A site made largely of nonpolar side chains on helices poses a problem of fit: a binder must cover those groups closely without leaving neighbouring polar atoms stripped of water and short of partners. The target here, hydrogenase maturation factor HypA from the Terrabacteria group, presents such a surface. All structures and changes in binding described below are computational predictions, not experimental observations.

Target sequence: MHELSIAKSLIELACGEAEKVDRAVEAVHIKVGAMSGVVPETLVYAYEFVSQGTILEGSRLIIEDVPVTIFCQPCGKLQELSGIQSFACPECGAVSSDLRAGRELEITALEVACAAGDRG

Starting 88-residue minibinder: PSEEEEEELARMVRFRFIAIDEEDGDVLERTLYLPKRPAEEFLYDMAMYLAGELAEKKGYPPDTKFDIEIEIIEKDGIVTIKAPLRRQ

The binder meets the target mainly through its first two strands and second helix. Each design is made from, and compared with, the best so far, called the incumbent. Changed positions always belong to the binder.

## Design 1

The change is F to M at position 17, in the first strand, where the ring rests against target F49. The design ranks worse and is set aside. No reliable pose is obtained, so the reason is uncertain, although a flexible methionine may replace ring-to-ring packing poorly.

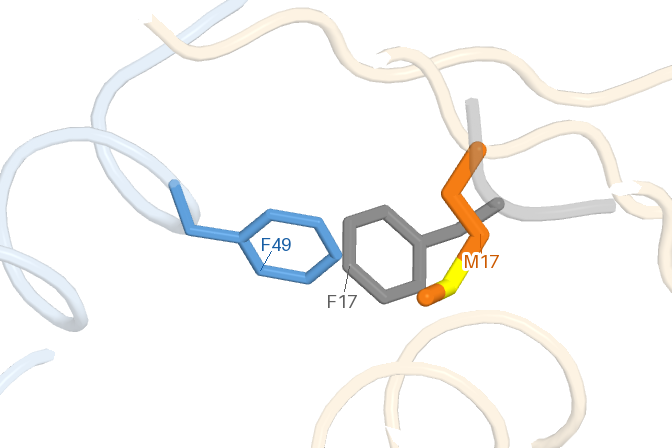
F to M at position 17 beside target F49, with the old side chain in gray, the new one in orange and the target in blue. These views use one predicted model apiece and draw its polar contacts as dashes; the text counts only contacts that most of the models share.

## Design 2

R to K at position 30 alters a second-strand residue that lies against target F49 and Q52 and hydrogen bonds to the F49 backbone. A large predicted gain makes this design the incumbent. Lysine keeps those contacts and adds a hydrogen bond to the backbone of target Q52. Its compact ammonium group may suit the spacing of the two carbonyls better than arginine's broad, flat guanidinium.

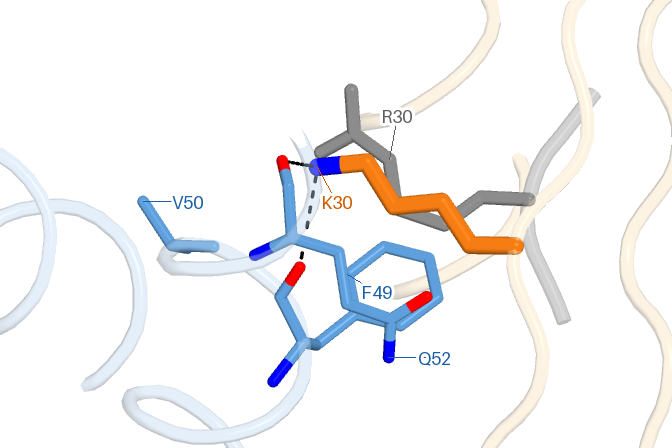
R to K at position 30, with target F49, V50 and Q52.

## Design 3

K to Y at position 30 is combined with F to Y at position 42. The lysine bonds to the backbone of target F49 and Q52, while the phenylalanine, in the second helix, touches target M1, T42 and Y45. The pair ranks far worse and is dropped. With no dependable pose, the effect of removing the ammonium group cannot be separated from that of adding a hydroxyl at position 42.

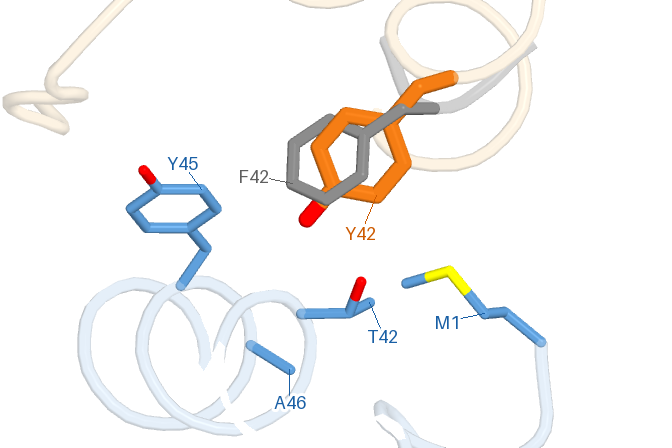
F to Y at position 42, overlaid on the incumbent's pose, with target M1, T42, Y45 and A46.

## Design 4

M to F at position 46 replaces a second-helix side chain that contacts target M1, L4 and F49. The result is a large predicted loss, and the incumbent stands. The variant cannot be placed with confidence, so contacts do not explain the loss.

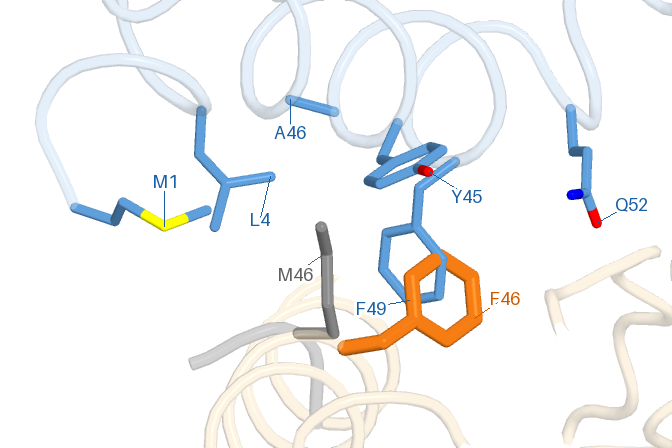
M to F at position 46, overlaid on the incumbent's pose, with target M1, L4, Y45, A46, F49 and Q52.

## Design 5

F to N at position 15 affects a first-strand residue with no consistent target contact. This design ranks far worse and is discarded. No reliable complex emerges. The phenylalanine may support the binder's own fold, a role that a small polar residue with low strand propensity would fill poorly.

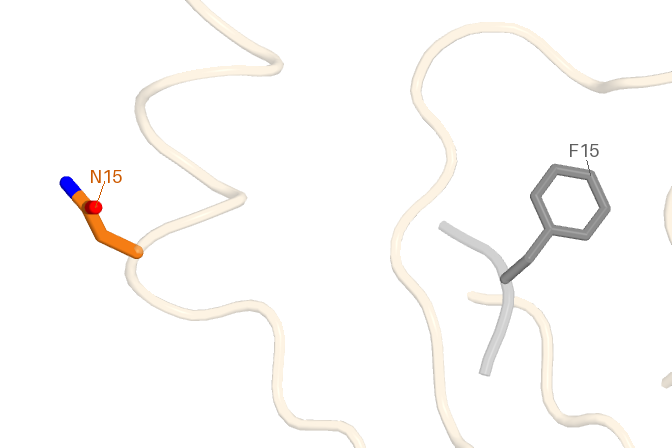
F to N at position 15, overlaid on the incumbent's pose, with no target residue near enough to draw.

## Design 6

L to F at position 32 accompanies L to M at position 34, both in the second strand. The first leucine touches target E48 and F49, the second target Y45. A predicted loss leaves both leucines in place. Binder F32 retains only target F49, while M34 still meets target Y45. Binder F42 gains target L4 and A46, but K30 loses its bond to target Q52 and M46 loses target L4. The pair may shift how the binder sits.

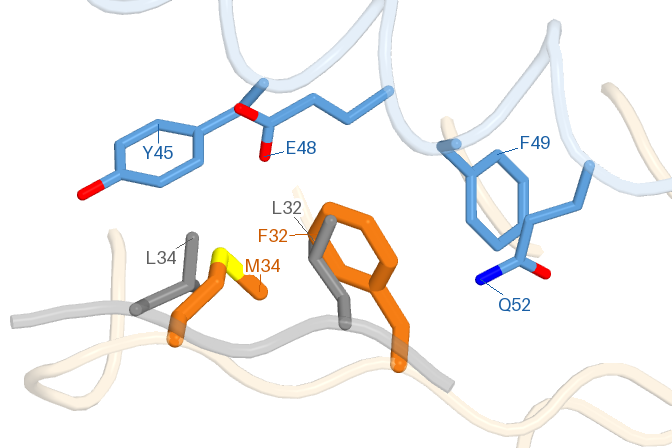
L to F at position 32 and L to M at position 34, with target Y45, E48, F49 and Q52.

## Design 7

T to S at position 31 changes a second-strand residue whose backbone hydrogen bonds to target Q52. The design ranks better and becomes the incumbent, carrying K30 and S31. Serine makes the same bond, so the contacts do not account for the gain. Removing the methyl group might let the strand settle more easily.

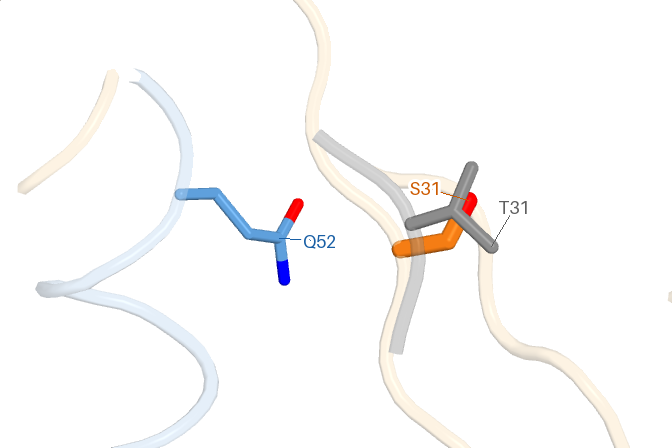
T to S at position 31, beside target Q52.

## Design 8

The change is M to Y at position 46, where methionine now touches target L4, A46 and F49. The predicted loss is large, and tyrosine is not kept. No trustworthy pose is available, but burying a hydroxyl among these nonpolar groups could be costly.

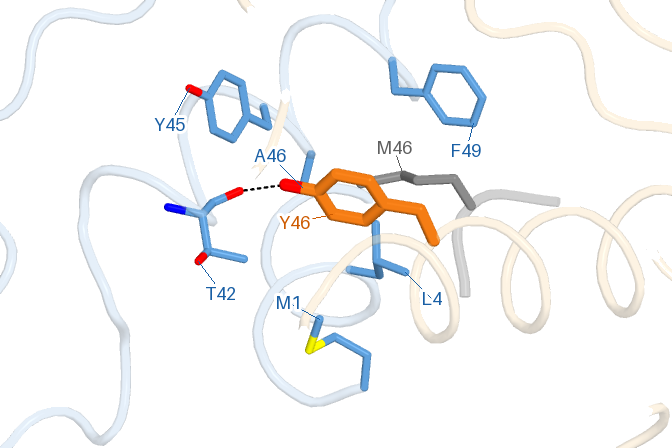
M to Y at position 46, with target M1, L4, T42, Y45, A46 and F49.

## Design 9

K to R at position 30 restores the starting residue in place of a lysine bonded to the backbone of target F49 and Q52. The reversal ranks worse, so lysine stays. Arginine lies against both residues but bonds only to F49, and binder M46 loses target A46. This agrees with design 2 and suggests that geometry matters beyond positive charge.

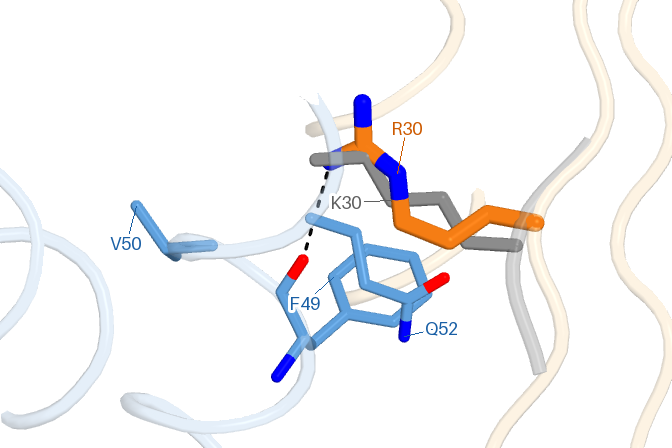
K to R at position 30, with target F49, V50 and Q52.

## Design 10

F to I at position 42 and Y to L at position 49 replace two rings on the second helix. The first contacts target M1, T42 and Y45, the second target L4, F49 and V50. Together they bring a large predicted loss and are dropped. Isoleucine only grazes target L4 and T42, leucine reaches only target L4, and binder M46 loses target A46. A new hydrogen bond from binder D45 to the backbone of target M1 apparently cannot offset the sparser packing.

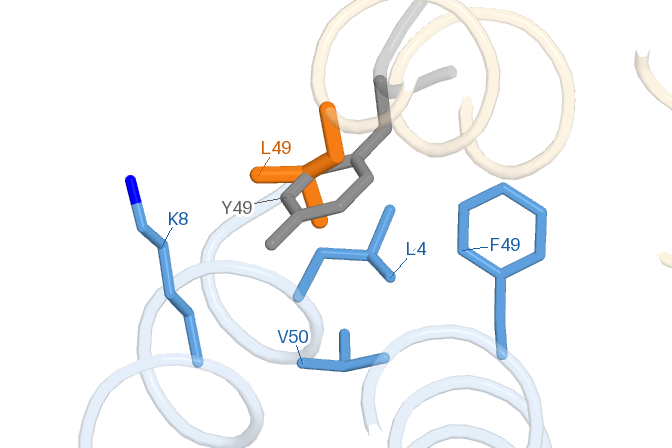
Y to L at position 49, with target L4, K8, F49 and V50.

## Design 11

L to Y at position 34 replaces a leucine that leans on target Y45. The design ranks far worse, and leucine is retained. The new ring still touches target Y45, while binder M46 loses target A46. So small a difference hardly explains the outcome, though the bulkier, more polar residue may fit less well.

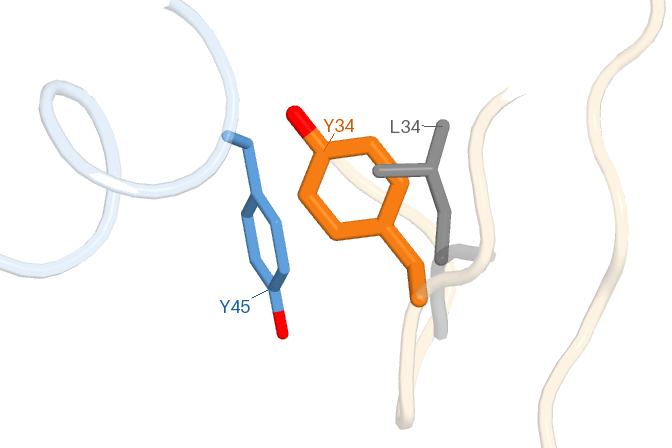
L to Y at position 34, beside target Y45.

## Design 12

K to E at position 30 reverses the charge of the side chain bonded to the backbone of target F49 and Q52. A large predicted loss follows, leaving the incumbent unchanged. The pose is uncertain, but glutamate cannot donate those hydrogen bonds and probably repels the carbonyl oxygens.

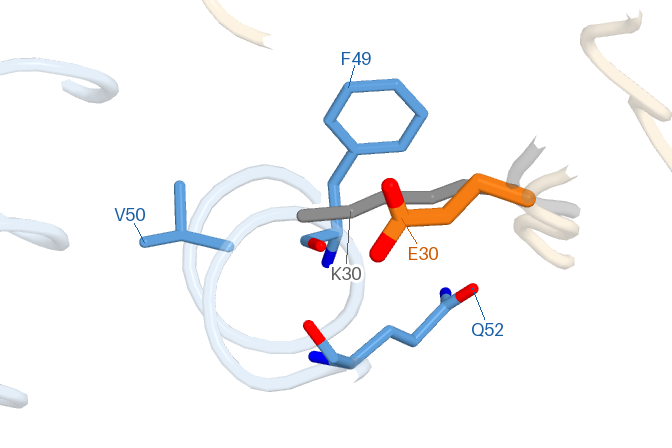
K to E at position 30, overlaid on the incumbent's pose, with target F49, V50 and Q52.

## Design 13

S to T at position 31 is paired with L to I at position 32. The serine backbone bonds to target Q52, and the leucine covers target E48 and F49. The pair ranks far worse and is not carried forward. No convincing pose results. Design 7 suggests that threonine contributes to the loss; isoleucine's different branching may add to it, but is not tested alone.

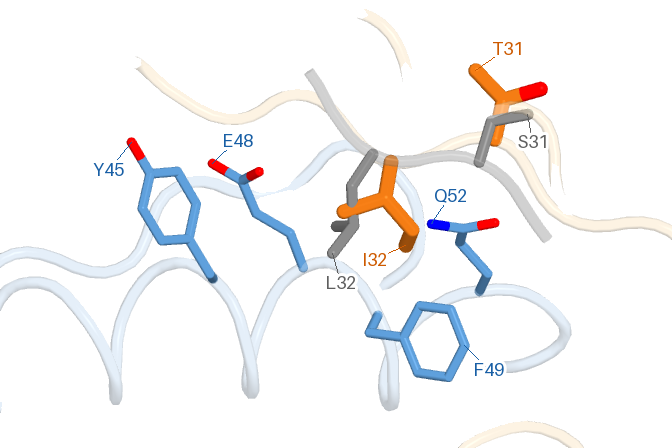
S to T at position 31 and L to I at position 32, overlaid on the incumbent's pose, with target Y45, E48, F49 and Q52.

## Design 14

P to A at position 38 comes with M to F at position 46. The proline lies in a loop without lasting target contact, and the methionine touches target L4, A46 and F49. The outcome is a predicted gain, and both changes enter the incumbent.

Alanine likewise makes no stable contact, whereas phenylalanine keeps methionine's partners and adds target M1 and Y45. Binder R37 forms a salt bridge with target E41, and binder Y49 reaches target K8. The same phenylalanine ranks far worse in design 4, so its value appears to depend on context. Replacing proline may free the loop and help accommodate the ring, but the two designs also differ at position 31, and no single change can be credited.

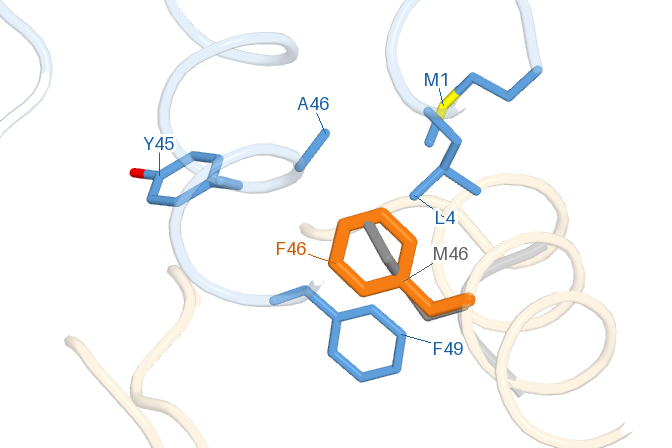
M to F at position 46, with target M1, L4, Y45, A46 and F49.

## Design 15

F to Y at position 17 and D to Q at position 45 alter residues that touch target F49 and M1, respectively. This design ranks worse, and neither change is kept. Tyrosine still meets target F49, but glutamine, on the second helix, only brushes target L4. The lost M1 contact, the lost charge or the added hydroxyl could be responsible.

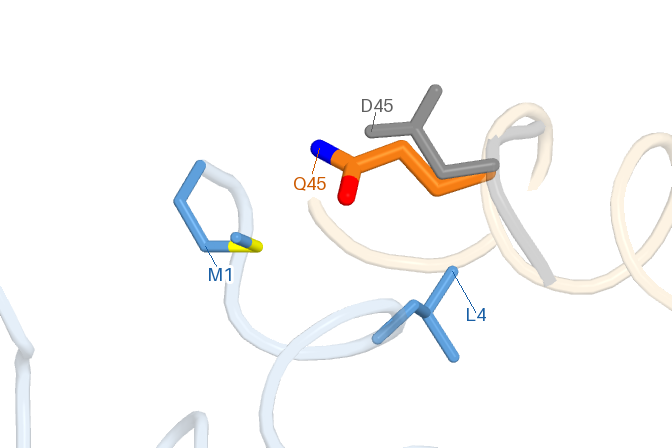
D to Q at position 45, with target M1 and L4.

## Design 16

K to N at position 30 joins F to K at position 46. In this incumbent the lysine touches target F49 and Q52, bonding only to the F49 backbone, and the phenylalanine contacts target M1, L4, Y45, A46 and F49. The predicted loss is large, and the incumbent stands. No pose is reliable. Asparagine may be too short to reach the backbone, and a charge at position 46 probably suits its nonpolar surroundings poorly.

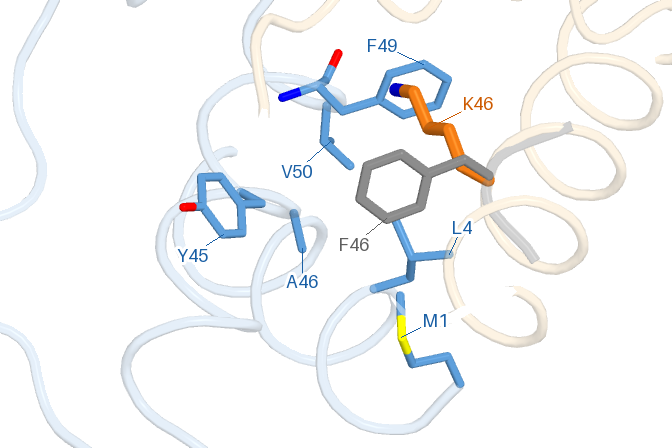
F to K at position 46, overlaid on the incumbent's pose, with target M1, L4, Y45, A46, F49 and V50.

## What the predictions favor

Design 14 is the best overall, ranking far better than the start, with a confidently predicted interface. It carries R to K at position 30, T to S at position 31, P to A at position 38 and M to F at position 46.

Final sequence: PSEEEEEELARMVRFRFIAIDEEDGDVLEKSLYLPKRAAEEFLYDFAMYLAGELAEKKGYPPDTKFDIEIEIIEKDGIVTIKAPLRRQ

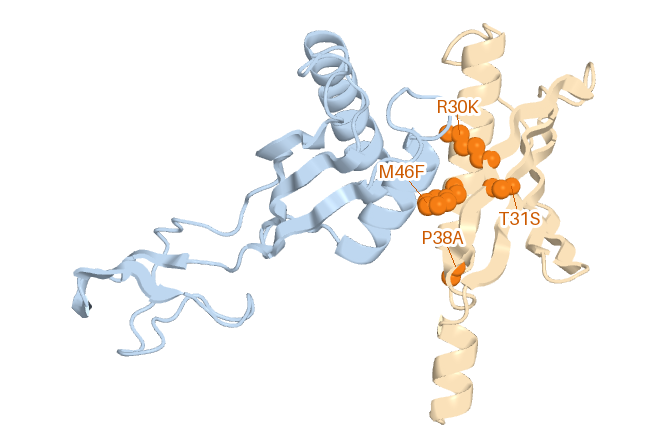
The final complex, with the target in pale blue, the binder in pale orange and side chains that differ from the start as orange spheres.

The predictions favor a binder that surrounds target F49 with nonpolar and aromatic side chains, here F17, L32, F46, Y49 and L50. Binder L34, P35, F42 and F46 cover target Y45, and D45 lies against target M1. At the polar edges, they favor lysine at position 30 facing the target backbone and serine at position 31 beside target Q52, while binder R37 pairs with target E41. Phenylalanine at position 46 is favored only in the design that also has A38 and S31.

The predictions disfavor arginine and especially glutamate at position 30, tyrosine at 34 or 46, methionine at 17, and asparagine at 15, even though that position makes no steady target contact. Paired changes also caution against exchanging the rings at 42 and 49 for smaller aliphatic groups, or placing a charge at 46.